Q: What are the two sequences?

A: The target is a DUF1934 domain-containing protein from Eubacteriaceae: MTETLENHPGEKQVWLSIVSEVTAQGDTDRTEFVTEGAFYRESDAECLSYRETEVSGMSGTTTTVRLEPDKVSVIRLGSVNALMEFEKGKRCVAMYTTPFGDVPLSIQTRAITVDRNEANEPVQIHLDYVIGVEGKTNSVNTMTIEVRDRK

Q: And the starting design is this 92-residue minibinder: GIRLEGKTIREILEDLREKVSKFDEKVKAGEATEEQKREVAYYIAVIAAVYQEGRRGRRAIKLAFKTKNASYEDFVEEVIKFIKEYKEELER

Where does it sit?

A: Its helices lie against the target's strands and loops. The site includes the target's acidic Asp27 and Asp29, its basic Arg76, and a nonpolar loop at Pro99 and Phe100. All structures here are predicted, and the outcomes are computed from them rather than measured.

Q: What comes of phenylalanine in place of both Leu4 and Arg55 in the binder?

A: Predicted binding is about the same, so the start remains the baseline. Phe4, in a loop, only grazes target Thr137. Position 55, in helix 3, keeps its hydrogen bond to target Asp29, which uses the binder's backbone.

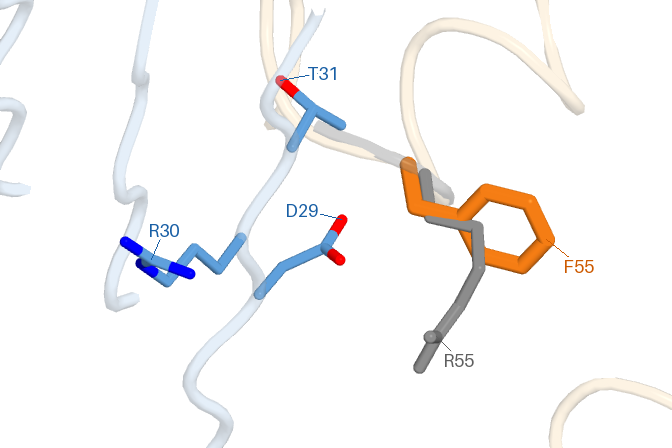
Phenylalanine (orange) in place of Arg55 (gray), with target Asp29, Arg30 and Thr31 (blue). Each close-up shows one of several predicted models, with close polar atoms joined by dashes; the discussion ignores those that don't recur across predictions.

Q: And serine in place of Thr8, with tyrosine in place of Arg56?

A: The pair comes out level in the prediction and is set aside. Ser8 rests against target Gln25, while Tyr56 gives up arginine's salt bridges to target Asp27 and Asp29. Those bridges may be dispensable, or their loss may be offset.

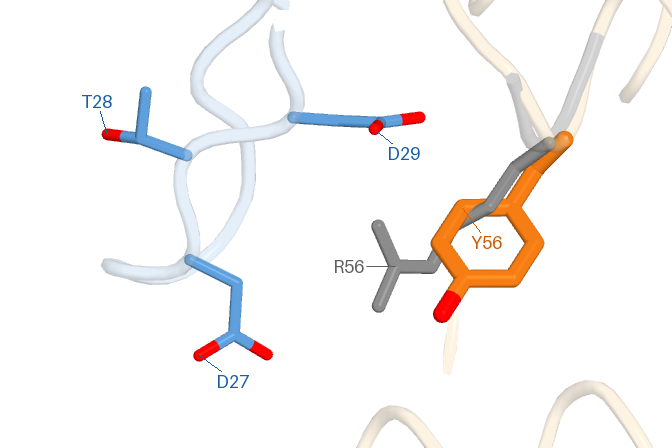
Tyrosine in place of Arg56, with target Asp27 and Asp29.

Q: What about lysine in place of both Glu53 and Ala64?

A: This is expected to be a far weaker binder, and the baseline stands. Glu53, in a loop, normally pairs with target Arg76, and Ala64, in helix 3, fits against target Pro99 and Phe100. The variant cannot be placed reliably, and this round cannot separate the two replacements.

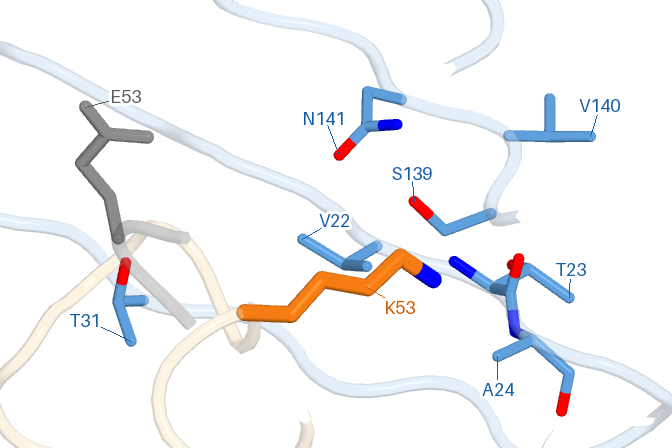
Lysine in place of Glu53, overlaid on the baseline's pose, with target Val22, Thr31 and Asn141.

Q: In helix 2, how does phenylalanine in place of Ala41 fare with valine in place of Ile44?

A: The prediction hardly moves, so neither is kept. Phe41 meets target Phe100 as alanine does. The shorter Val44 loses that ring while binder Lys37 gains it, perhaps an even trade.

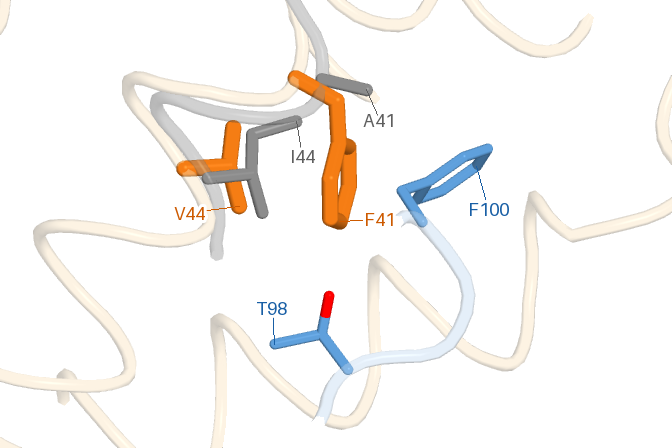
Phenylalanine in place of Ala41 and valine in place of Ile44, with target Thr98 and Phe100.

Q: And glutamine in place of Arg55?

A: It is predicted to strengthen binding and joins the baseline. Gln55 keeps the backbone bond to target Asp29, adds a hydrogen bond to the backbone of target Arg30, and lies against target Thr31. A neutral amide seems to suit this strand, offering hydrogen bonding that phenylalanine's ring cannot.

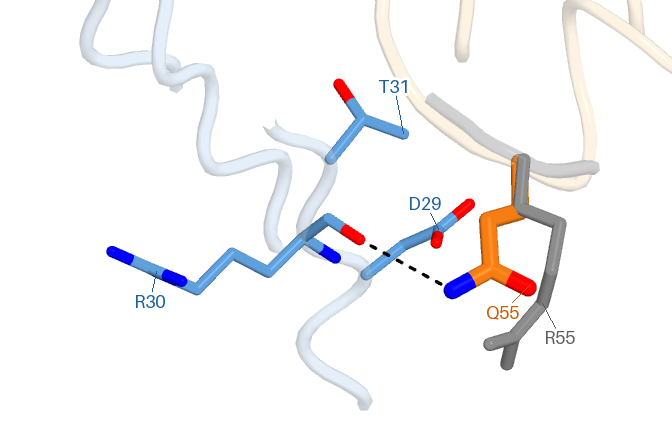
Glutamine in place of Arg55, with target Asp29, Arg30 and Thr31.

Q: What follows from valine in place of Leu4 and isoleucine in place of Phe75?

A: The variant falls far behind in the prediction and is dropped. In the baseline, Leu4 touches target Glu134, and Phe75 reaches from helix 4 to target Phe100. Neither smaller side chain holds a steady contact. Lost aromatic packing is a plausible cause, but either replacement could be responsible.

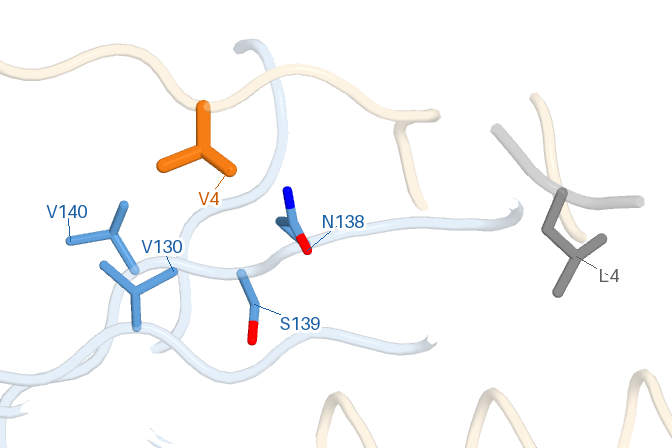
Valine in place of Leu4, with the old binder overlaid on the new pose near target Asn138 and Ser139.

Q: How about arginine in place of Ala45, with lysine in place of Arg56?

A: Together they are predicted to diminish binding, so both are left out. Lys56 preserves the salt bridges. Arg45, in helix 2, trades alanine's contact with target Thr98 for target Phe100, Gly101 and Val103, while binder Lys7, Ile9 and Ile12 lose contacts. The bulky arginine may shift the binder, though its effect is not isolated.

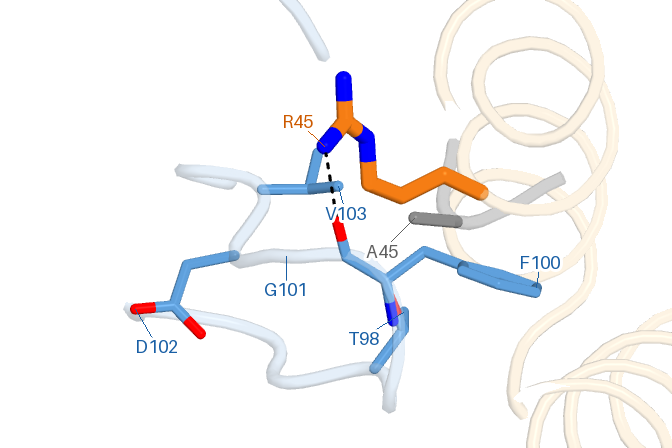
Arginine in place of Ala45, with target Thr98, Phe100 and Val103.

Q: What does lysine in place of Glu53 do alone?

A: It is predicted to weaken binding greatly, and Glu53 stays. The backbone bond to target Thr31 survives, but contact with target Met143 goes, and the salt bridge to target Arg76 gives way to two neighboring positive charges. Attraction turning into repulsion is the likely cause.

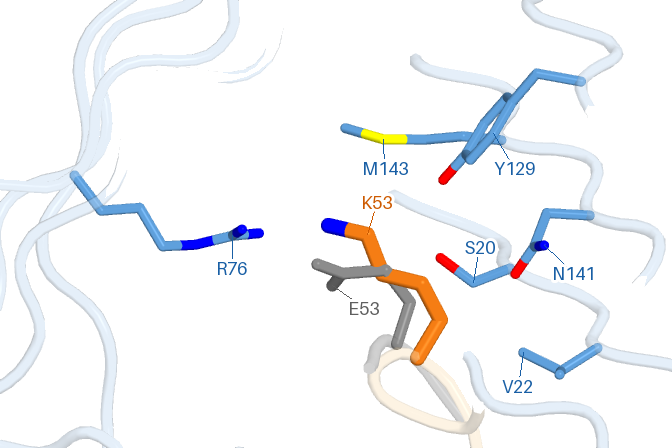
Lysine in place of Glu53, with target Ser20, Arg76 and Met143.

Q: And arginine in place of Ala64?

A: A far weaker binder is expected, so Ala64 stays too. There is no trustworthy pose to inspect. Alanine's methyl group sits against target Pro99 and Phe100, where a long, charged side chain probably does not fit.

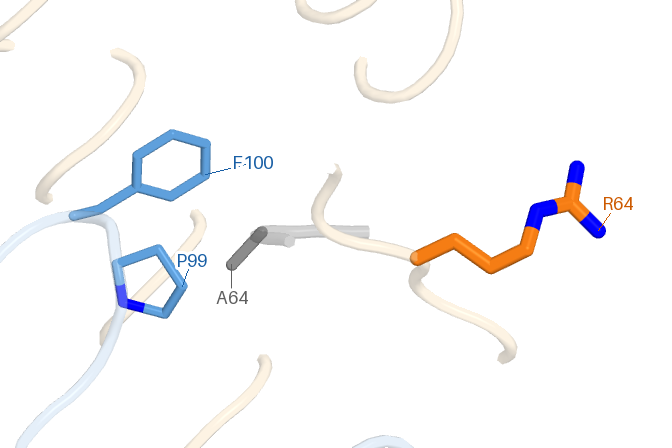
Arginine in place of Ala64, overlaid on the baseline's pose, with target Pro99 and Phe100.

Q: In the opening loop, what about histidine in place of Lys7?

A: Expected binding is essentially unchanged, as is the baseline. His7 keeps the backbone bond to target Thr137 and adds packing and a backbone bond with target Lys136, while binder Ile9 loses target Gln25. The added contacts bring no clear advantage.

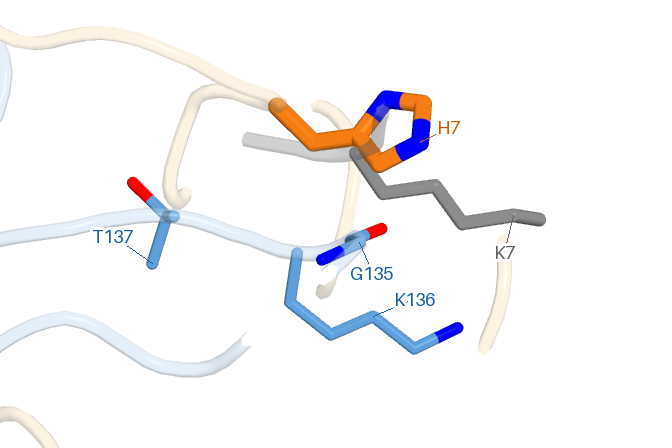
Histidine in place of Lys7, with target Lys136 and Thr137.

Q: How does phenylalanine in place of Arg56 fare?

A: It comes out ahead in the prediction and is carried forward. The salt bridges to target Asp27 and Asp29 disappear, leaving the backbone bond to Asp29. Elsewhere, binder Ile9 gains packing and a backbone bond with target Asp27, and binder Tyr42 bonds to the backbone of target Asp102, while some contacts with target Thr137 and Gln25 go. The ring's own contacts do not explain the gain; the binder may settle differently.

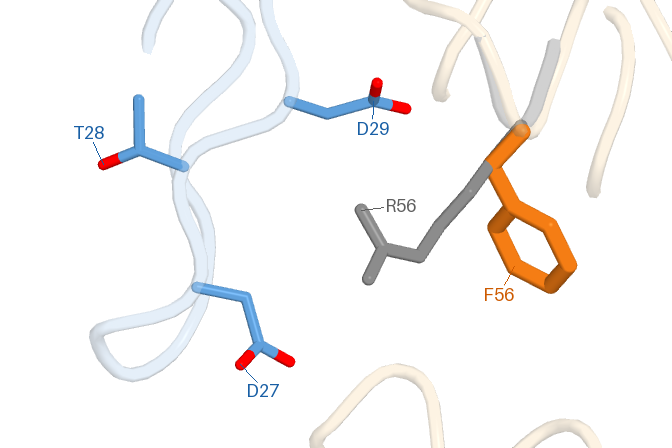
Phenylalanine in place of Arg56, with target Asp27 and Asp29.

Q: Further along helix 3, what about tyrosine in place of Phe65?

A: The prediction is a tie, and Phe65 remains. Tyr65 still lies against target Ser79 and Pro99 and adds a hydrogen bond to the Ser79 backbone, but it loses target Val80, which may cancel any benefit.

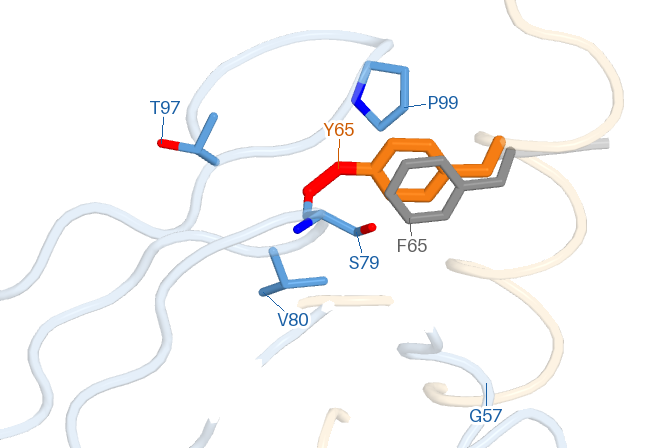
Tyrosine in place of Phe65, with target Ser79, Val80 and Pro99.

Q: And asparagine in place of Arg3, with glycine in place of Ala41?

A: The pair is predicted to boost binding, and both enter the baseline. Asn3 rests on target Lys136, whereas arginine has no lasting partner. Gly41 only brushes target Phe100, which loses binder Ile44 and gains binder Lys37. Neither replacement can be credited alone.

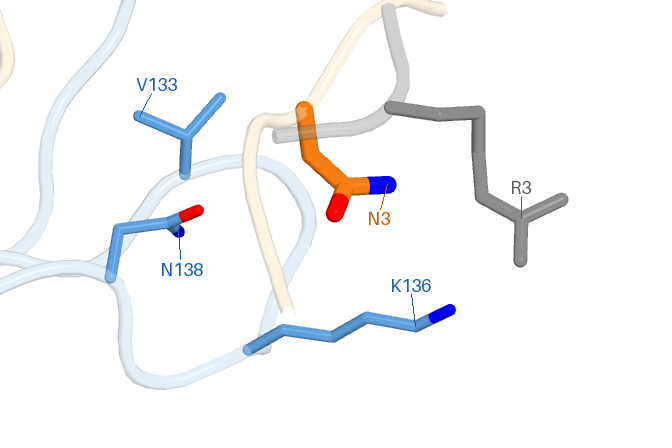
Asparagine in place of Arg3, with target Val133, Lys136 and Asn138.

Q: What does histidine in place of Phe65 do?

A: It makes little difference to predicted binding and is not kept. Like tyrosine, it bonds to the backbone of target Ser79, keeps target Pro99 and loses target Val80. This position appears to accept several kinds of ring.

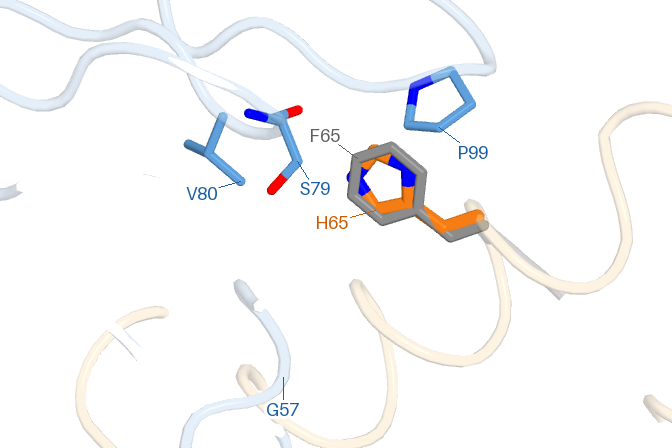
Histidine in place of Phe65, with target Ser79, Val80 and Pro99.

Q: And histidine in place of Tyr42, in helix 2?

A: This round comes out even in the prediction, leaving Tyr42 in place. Tyrosine lies against target Gly101 and Val103 and bonds to the backbone of target Asp102, whereas histidine only skims that stretch. The contacts do not explain why the loss costs so little.

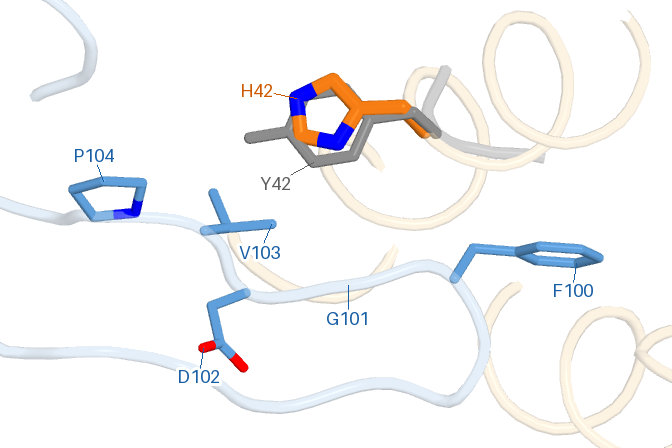
Histidine in place of Tyr42, with target Gly101, Asp102 and Val103.

Q: Which design is best overall?

A: The one carrying Asn3, Gly41, Gln55 and Phe56, which has a confidently modelled interface and comes out far ahead of the start in the prediction: GINLEGKTIREILEDLREKVSKFDEKVKAGEATEEQKREVGYYIAVIAAVYQEGQFGRRAIKLAFKTKNASYEDFVEEVIKFIKEYKEELER

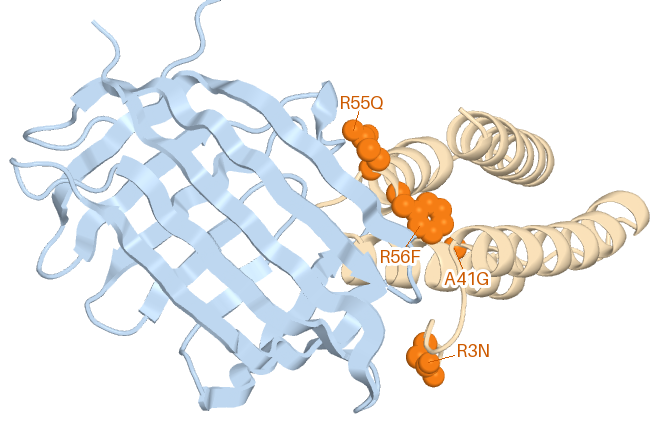
The final complex, with the target pale blue, the binder pale orange and side chains that differ from the start as orange spheres.

Q: What does this target want from a binder?

A: The predictions most clearly favor an acidic side chain at binder position 53, facing target Arg76, and a small one at 64, against target Pro99 and Phe100. Positive charge at either is best avoided. They also favor keeping Ala45 small, Phe75 aromatic and leucine at 4, though that evidence comes from paired replacements.

Along the target strand from Asp27 to Thr31, they prefer glutamine at binder position 55 and phenylalanine at 56 over arginine, despite the nearby acids. Asn3 and Gly41 are favored as a pair. Position 65 accepts each ring tried, and 7 and 42 tolerate histidine, so one hydrogen bond more or less is a poor guide to predicted binding.